Interviewer: A lone aspartate sits among the uncharged residues of this site, on a thioesterase domain-containing protein.

The target sequence is MNAAQVQALIRMGLPMAEDIDFRVERLDERHALARIPFHGKLVRPGGTLSGPTIMALADAAMYAVILGRLGAVEMAVTSNLNINFLSKPRPEDLLAEASILKLGRRQVVCEVGVFSQSNEEDLVAHVTGTYALPL

The starting minibinder is DDDDDEEEQWSLEPSYDKETGIATATLTVIATRSDDDDGDEETVSANFNATAPAPDEEEYKKKLPSLINDLYFFAPDFLNFFFN

Here is the predicted structure of the unmutated complex.
């Protein structure tokens, strides 16, 4: 599946992805670059995106790279996730680069770097996750 | 009540390491279902961990509720996958 197909599938299947205007910028066999455009309605008082929004972006980015690699596995679900919140996001678009680390029969292991658009070198969060695959 | 085919247990473990200044919250979800046809039980678990820097106990106490809230985002999706 290409980036546009994966984006459409995720936004149709997950109401929160539609609400945050989730976008897939690039997609290849092992990587996905996802984006949440900066909208005033998504920020907490104080001008930053919330932790749940950061986690949702990272989770959706992992799902995107899995769908791009495997196709129609809409029933895949996160069974393990480790997130390290490293720095506060800037008041700008938030990006997540998800990578497949290991593709198994029953699970996929991924890694995500989350960063503000202008500050790729200073990660907002680092995530590792495992998606359980249907047989 | 023990008439349900589906059972779930949630366990939350907060911790704080003063030497490294790392706050951690761990959510474990255990889901059990019975097959009505043959009565077999299946139990699975999922683990969700979040860490953040907290230079002292005052910052840890401020951050812990946020870490906990973040973890509760994932458990419903896992339970839905397992039960459906």
């Amino acid at each position: 599946m290409n980036a546009a197909q994966v984006q459409a599938l995720i936004r149709m299947g997950l109401p929160m992805a539609e609400d945050i205007d989730f976008r897939v910028e690039r997609l290849d066999e092992r990587h996905a670059l996802a984006r949440i455009p900066f909208h005033g309605k998504l920020v907490r008082p104080g001008g930053t995106l919330s932790g749940p929004t950061i986690m949702a972006l990272a989770d959706a980015a992992m799902y995107a790279v899995i769908l791009g690699r495997l196709g129609a596995v809409e029933m895949a679900v996160t069974s393990n996730l480790n997130i390290n919140f490293l720095s506060k996001p800037r008041p700008e678009d938030l990006l997540a680069e998800a990578s497949i680390l290991k593709l198994g029969r029953r699970q996929v292991v991924c890694e995500v770097g989350v960063f503000s658009q202008s500050n790729e070198e200073d990660l907002v969060a680092h995530v590792t996750g495992t998606y359980a695959l249907p047989l | 009540d023990d008439d349900d085919d589906e059972e779930e247990q949630w366990s939350l473990e907060p911790s704080y390491d003063k030497e490294t200044g790392i706050a951690t919250a761990t959510l474990t979800v255990i889901a059990t279902r019975s097959d009505d046809d043959d009565g077999d039980e299946e139990t699975v678990s999922a683990n969700f961990n979040a860490t953040a820097p907290a230079p002292d106990e005052e910052e840890y106490k401020k951050k812990l509720p946020s870490l906990i809230n973040d973890l509760y985002f994932f458990a419903p999706d896992f339970l839905n996958f397992f039960f459906n």

How do they meet?

Designer: Binder strand 3 pairs with the target strand from S79 to F85 through backbone hydrogen bonds. Binder helix 1 covers target M55 and that aspartate, D59, and reaches V77. All structures and outcomes here come from prediction, not measurement. Each mutant is compared with the baseline, the best design so far.

Interviewer: What does N49Y+A50L+F78W do?

Designer: The modelled interface deteriorates sharply. Binder N49 pairs with target L81 and I83, while the other two positions only graze the target. All three side chains grow, so crowding is possible, but no reliable pose emerges.

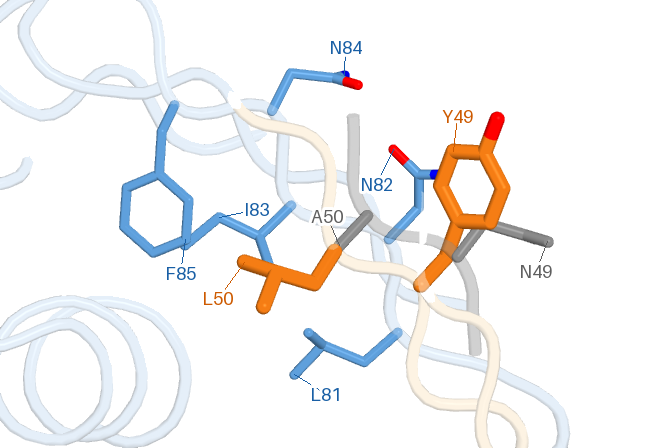
N49Y and A50L beside target L81 to F85, with old side chains gray, new ones orange and target residues blue. Dashes in these pictures mark polar contacts in a single prediction; the text goes by what most predictions agree on, which may be fewer bonds.

Interviewer: And D37E+N47T+F74K?

Designer: It ranks worse. Binder D37 has no steady contact, N47 pairs with the target strand, and F74 lies against target M55, D59 and L81. Losing that ring may cost packing here, though the mutant's placement is uncertain.

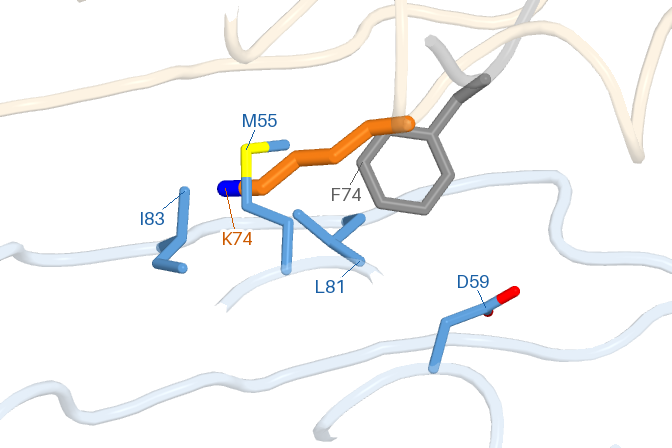
F74K overlaid on the baseline pose, near target M55, D59 and L81.

Interviewer: What about W10V+A31P+F74L?

Designer: The modelled interaction gets weaker, with no dependable pose. Leucine offers less surface than binder F74. W10 and A31 make no steady target contact, but proline could disrupt the binder's own strand.

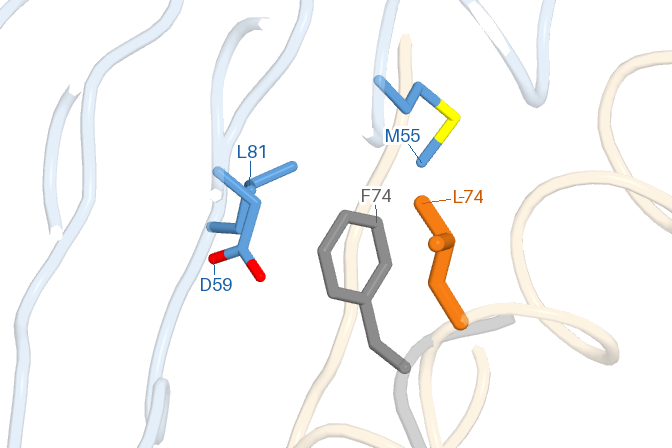
F74L overlaid on the baseline pose, near target M55, D59 and L81.

Interviewer: A46I+T51V+L67S?

Designer: That ranks far worse, and its pose is unresolved. Valine lacks the hydroxyl of binder T51, which hydrogen-bonds to target N84. Serine removes the greasy side chain resting on target F85, and isoleucine adds bulk by target S79. Any could contribute.

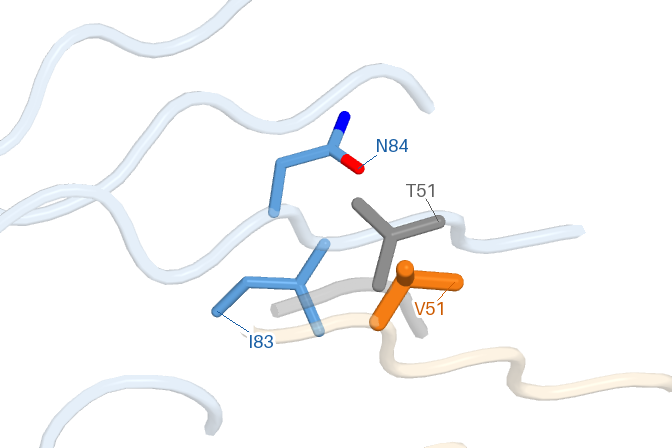
T51V beside target I83 and N84.

Interviewer: How does V44G+A52F+F78Y fare?

Designer: The modelled interface improves greatly, making this the baseline. Binder F52 packs against target F85, which alanine only brushed, and Y78 settles onto target V77 and S79. G44 makes no steady contact. Fuller aromatic packing at both ends of the paired strand plausibly outweighs binder T51 losing its hydrogen bond to target N84.

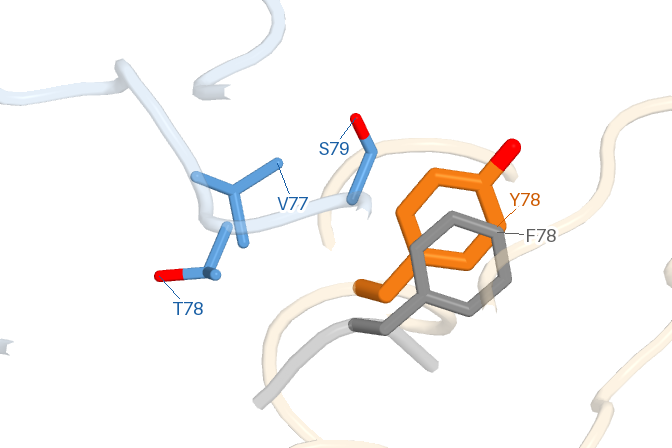
F78Y beside target V77, T78 and S79.

Interviewer: From there, S45H+F48H+L71A?

Designer: The modelled interaction becomes much weaker, leaving no trustworthy pose. Binder F48 rests on target T78, and histidine is more polar. S45 and L71 hardly reach the target, though shrinking L71 might loosen the binder's core.

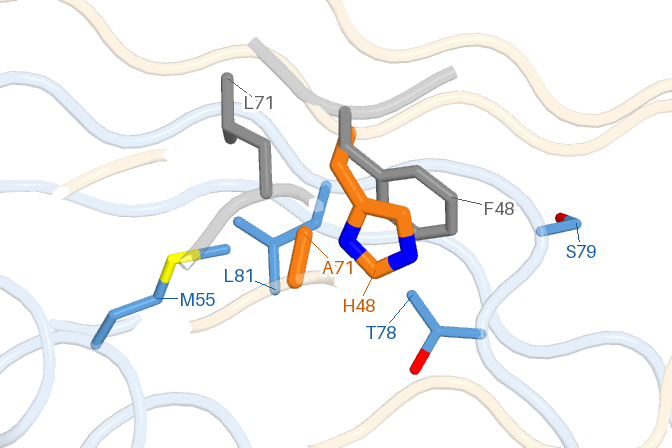
F48H and L71A near target M55, T78, S79 and L81.

Interviewer: What happens with A50D+L67I+F73I?

Designer: It falls far down the ranking and cannot be placed confidently. Aspartate would put a charge beside hydrophobic target I83 and F85. The isoleucines, less suited to helices, replace binder residues touching target F85 and M16.

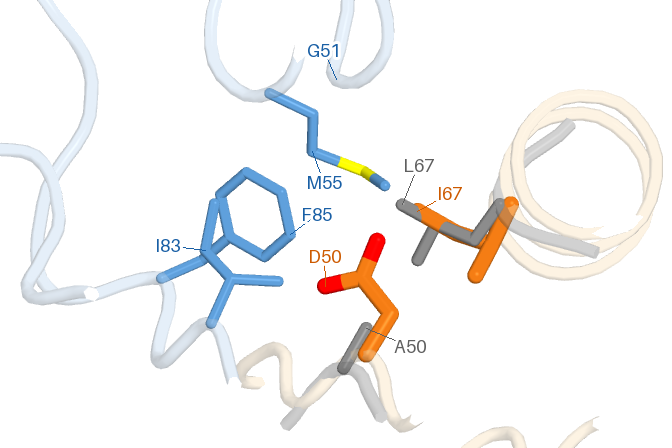
L67I and A50D overlaid on the baseline pose, near target G51, M55, I83 and F85.

Interviewer: And A46L+L71A+F81Q?

Designer: The modelled interface deteriorates badly, without a clear pose. Binder F81 covers target V77, A132, L133 and P134, a nonpolar patch that glutamine probably suits poorly. The larger residue by target S79 and the smaller one by M55 may also matter.

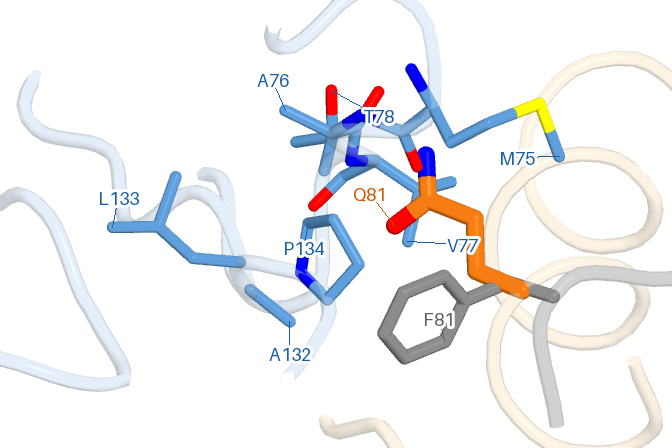
F81Q overlaid on the baseline pose, near target V77, A132, L133 and P134.

Interviewer: T51M+F74R+F81Y?

Designer: It ranks much worse. Binder R74 forms a salt bridge with target D59 but loses L81, while Y81 loses target L133 and P134. M51 keeps threonine's contacts. The lost packing seems to outweigh the charge pairing.

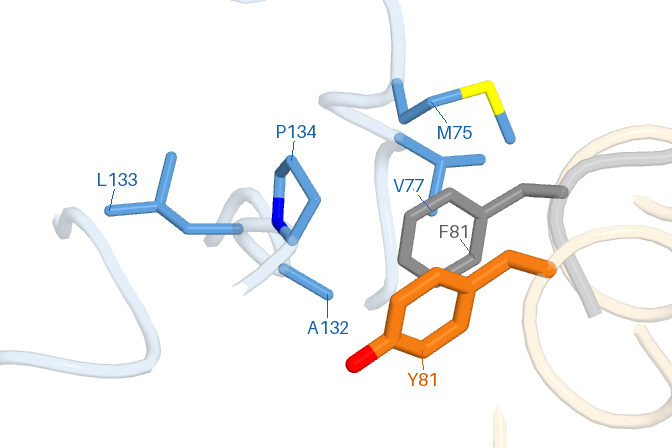
F81Y near target V77, A132, L133 and P134.

Interviewer: What of N49D+A50V+L71M?

Designer: The modelled interaction weakens. Binder D49 preserves the strand pairing, M71 still just grazes target M55, and V50 gains packing on target M55, I83 and F85. These contacts don't explain the decline.

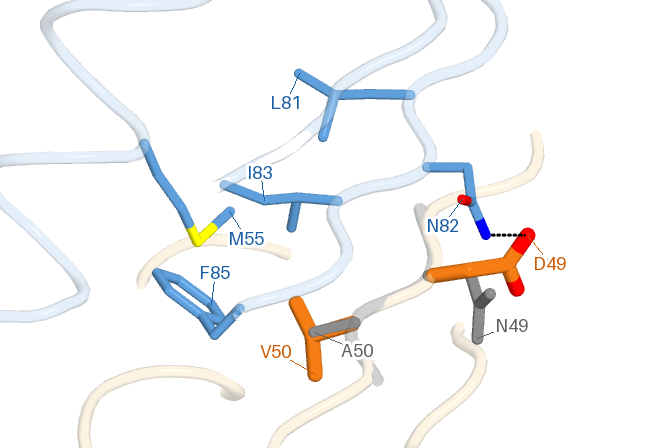
N49D and A50V near target M55, L81, N82, I83 and F85.

Interviewer: How about N47T+N49R+D70F?

Designer: This ranks better and becomes the baseline. Binder T47 and R49 retain the pairing, which uses backbone atoms. F70 keeps target P52 and M55 and adds M16 and A56, although binder F74 loses target M55. Replacing a charge with a ring in that nonpolar hollow is a likely cause, but it isn't isolated.

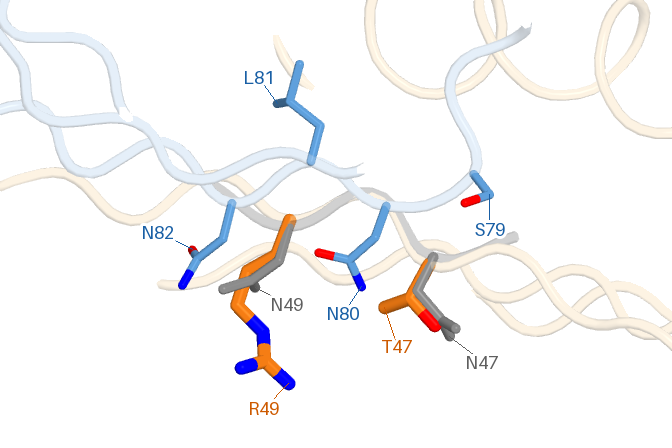
N49R and N47T along target S79 to N82.

Interviewer: Then F52V+P53Y+F70W?

Designer: The modelled interface deteriorates. Binder W70 loses target A56, so the larger ring may fit less well. V52 still touches target F85, but Y53 scarcely reaches it, whereas proline packed there.

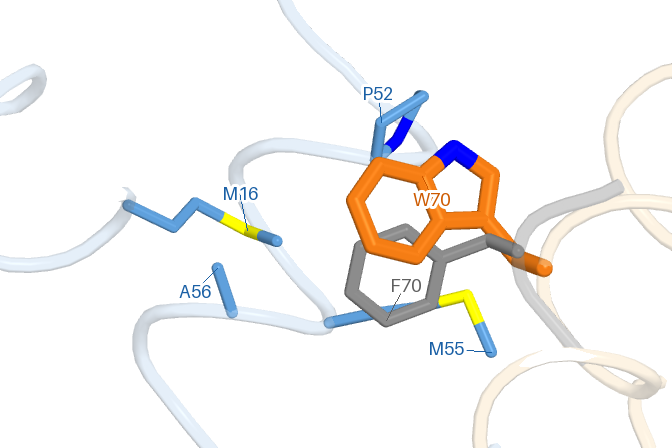
F70W near target M16, P52, M55 and A56.

Interviewer: L71H+F74Y+F81M?

Designer: The modelled interaction is far weaker. Binder H71 gains contact with target M55, but Y74 loses target L81, and M81 loses target L133 and P134. Tyrosine at binder position 81 loses the same pair, suggesting phenylalanine fits that patch particularly well.

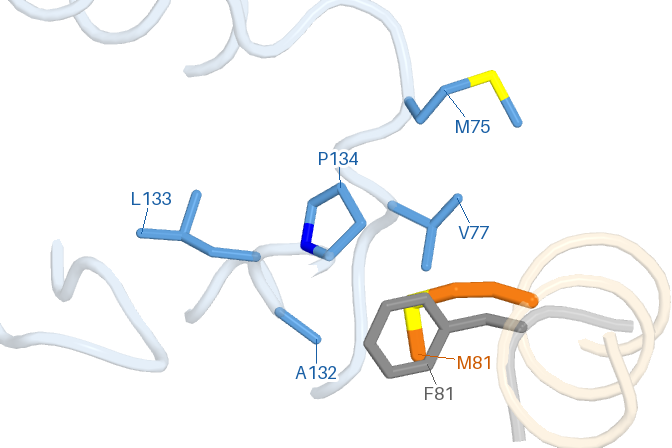
F81M near target V77, A132, L133 and P134.

Interviewer: What does A25V+F73Y+F74K give?

Designer: A stronger modelled interaction, and a new baseline. Binder K74 gives up target L81 but forms a salt bridge with D59. Y73 stays on target M16, and V25 has no steady contact. F74K also appears in an earlier, weaker mutant, so its value may depend on its companions, perhaps binder F70 now covering target M55.

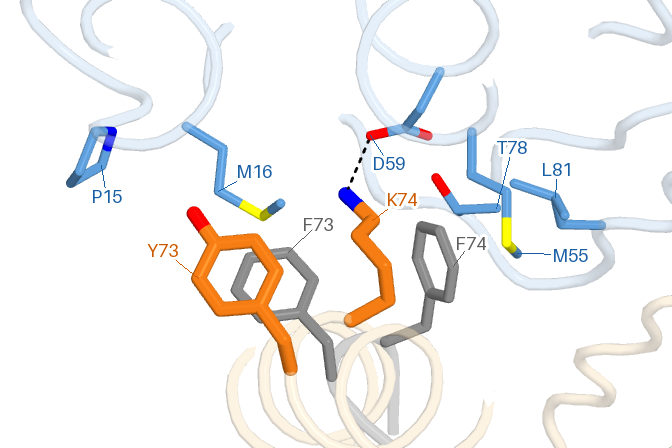
F74K and F73Y near target M16, M55, D59 and L81.

Interviewer: And T47H+L67V+F70V?

Designer: It ranks far worse. Binder H47 maintains the pairing, but V67 loses target G51 and hardly meets F85. V70 picks up target G51 while losing M16 and A56. The valines appear too short to fill this surface.

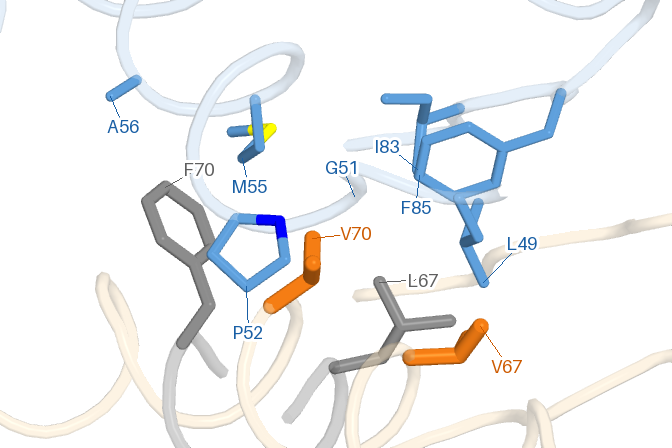
F70V and L67V near target G51, P52, M55, A56 and F85.

Interviewer: A46V+F70M+D77E?

Designer: The modelled interface gets worse. Binder V46 still touches target S79, but M70 loses target M16 and A56. E77 comes close to target D59, where like charges may repel.

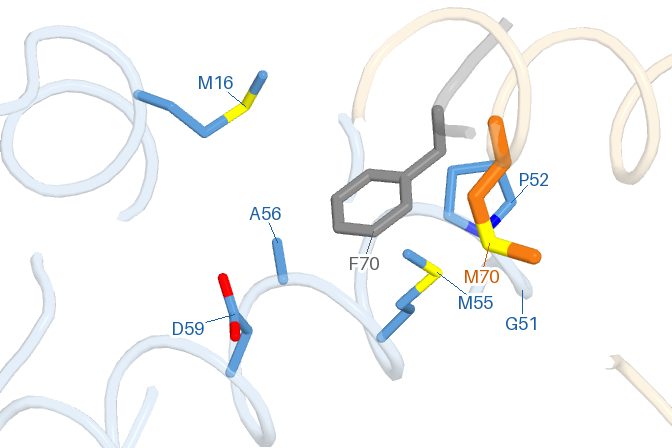
F70M near target M16, P52, M55, A56 and D59.

Interviewer: What about D3N+L71M+D77E?

Designer: The modelled interface improves, and these mutations are kept. Binder N3 has no steady contact, M71 grazes target M55, and E77 here only skims target V77. Binder F48 gains target L81, while K74 loses packing on D59 but keeps the salt bridge. The contacts offer no clear cause, and L71M and D77E each also occur in a weaker mutant.

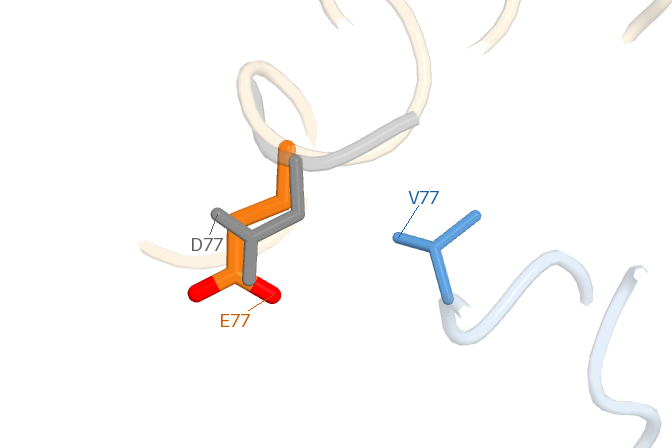
D77E beside target V77.

Interviewer: Which design is best overall?

Designer: That last mutant, which ranks far better than the start and has a confidently predicted interface.

Its sequence is DDNDDEEEQWSLEPSYDKETGIATVTLTVIATRSDDDDGDEETGSATFRATFPAPDEEEYKKKLPSLINFMYYKAPEYLNFFFN

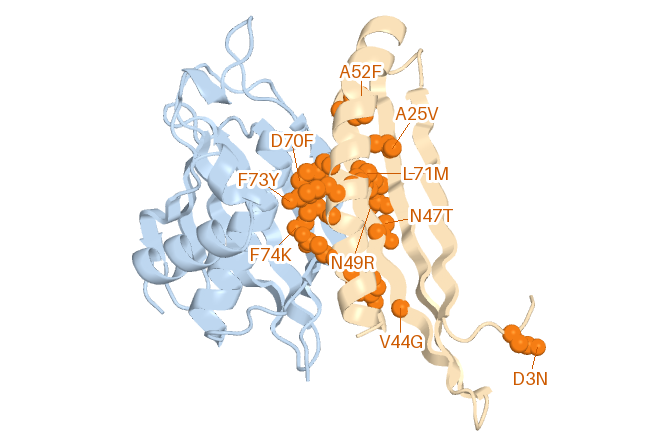
The final complex, with the target pale blue, the binder pale orange and side chains that differ from the start as orange spheres.

Interviewer: So what does this target want?

Designer: The predictions favor a strand pairing with target S79 to F85 through the backbone of binder positions 47, 49 and 51, flanked by hydrophobic packing. On the binder, they favor F52, P53 and L67 around target F85, F48 by target T78 and L81, and Y78 by target S79. Binder F70 suits target M16, M55 and A56, with an aromatic at 73 also on M16. Binder F81 suits target V77 and A132 to P134. With that packing present, binder K74 can pair with target D59.

They disfavor replacing binder F70 or F81, shortening L67, or putting an acid at binder position 50. Since the mutations come in groups, each preference remains an inference.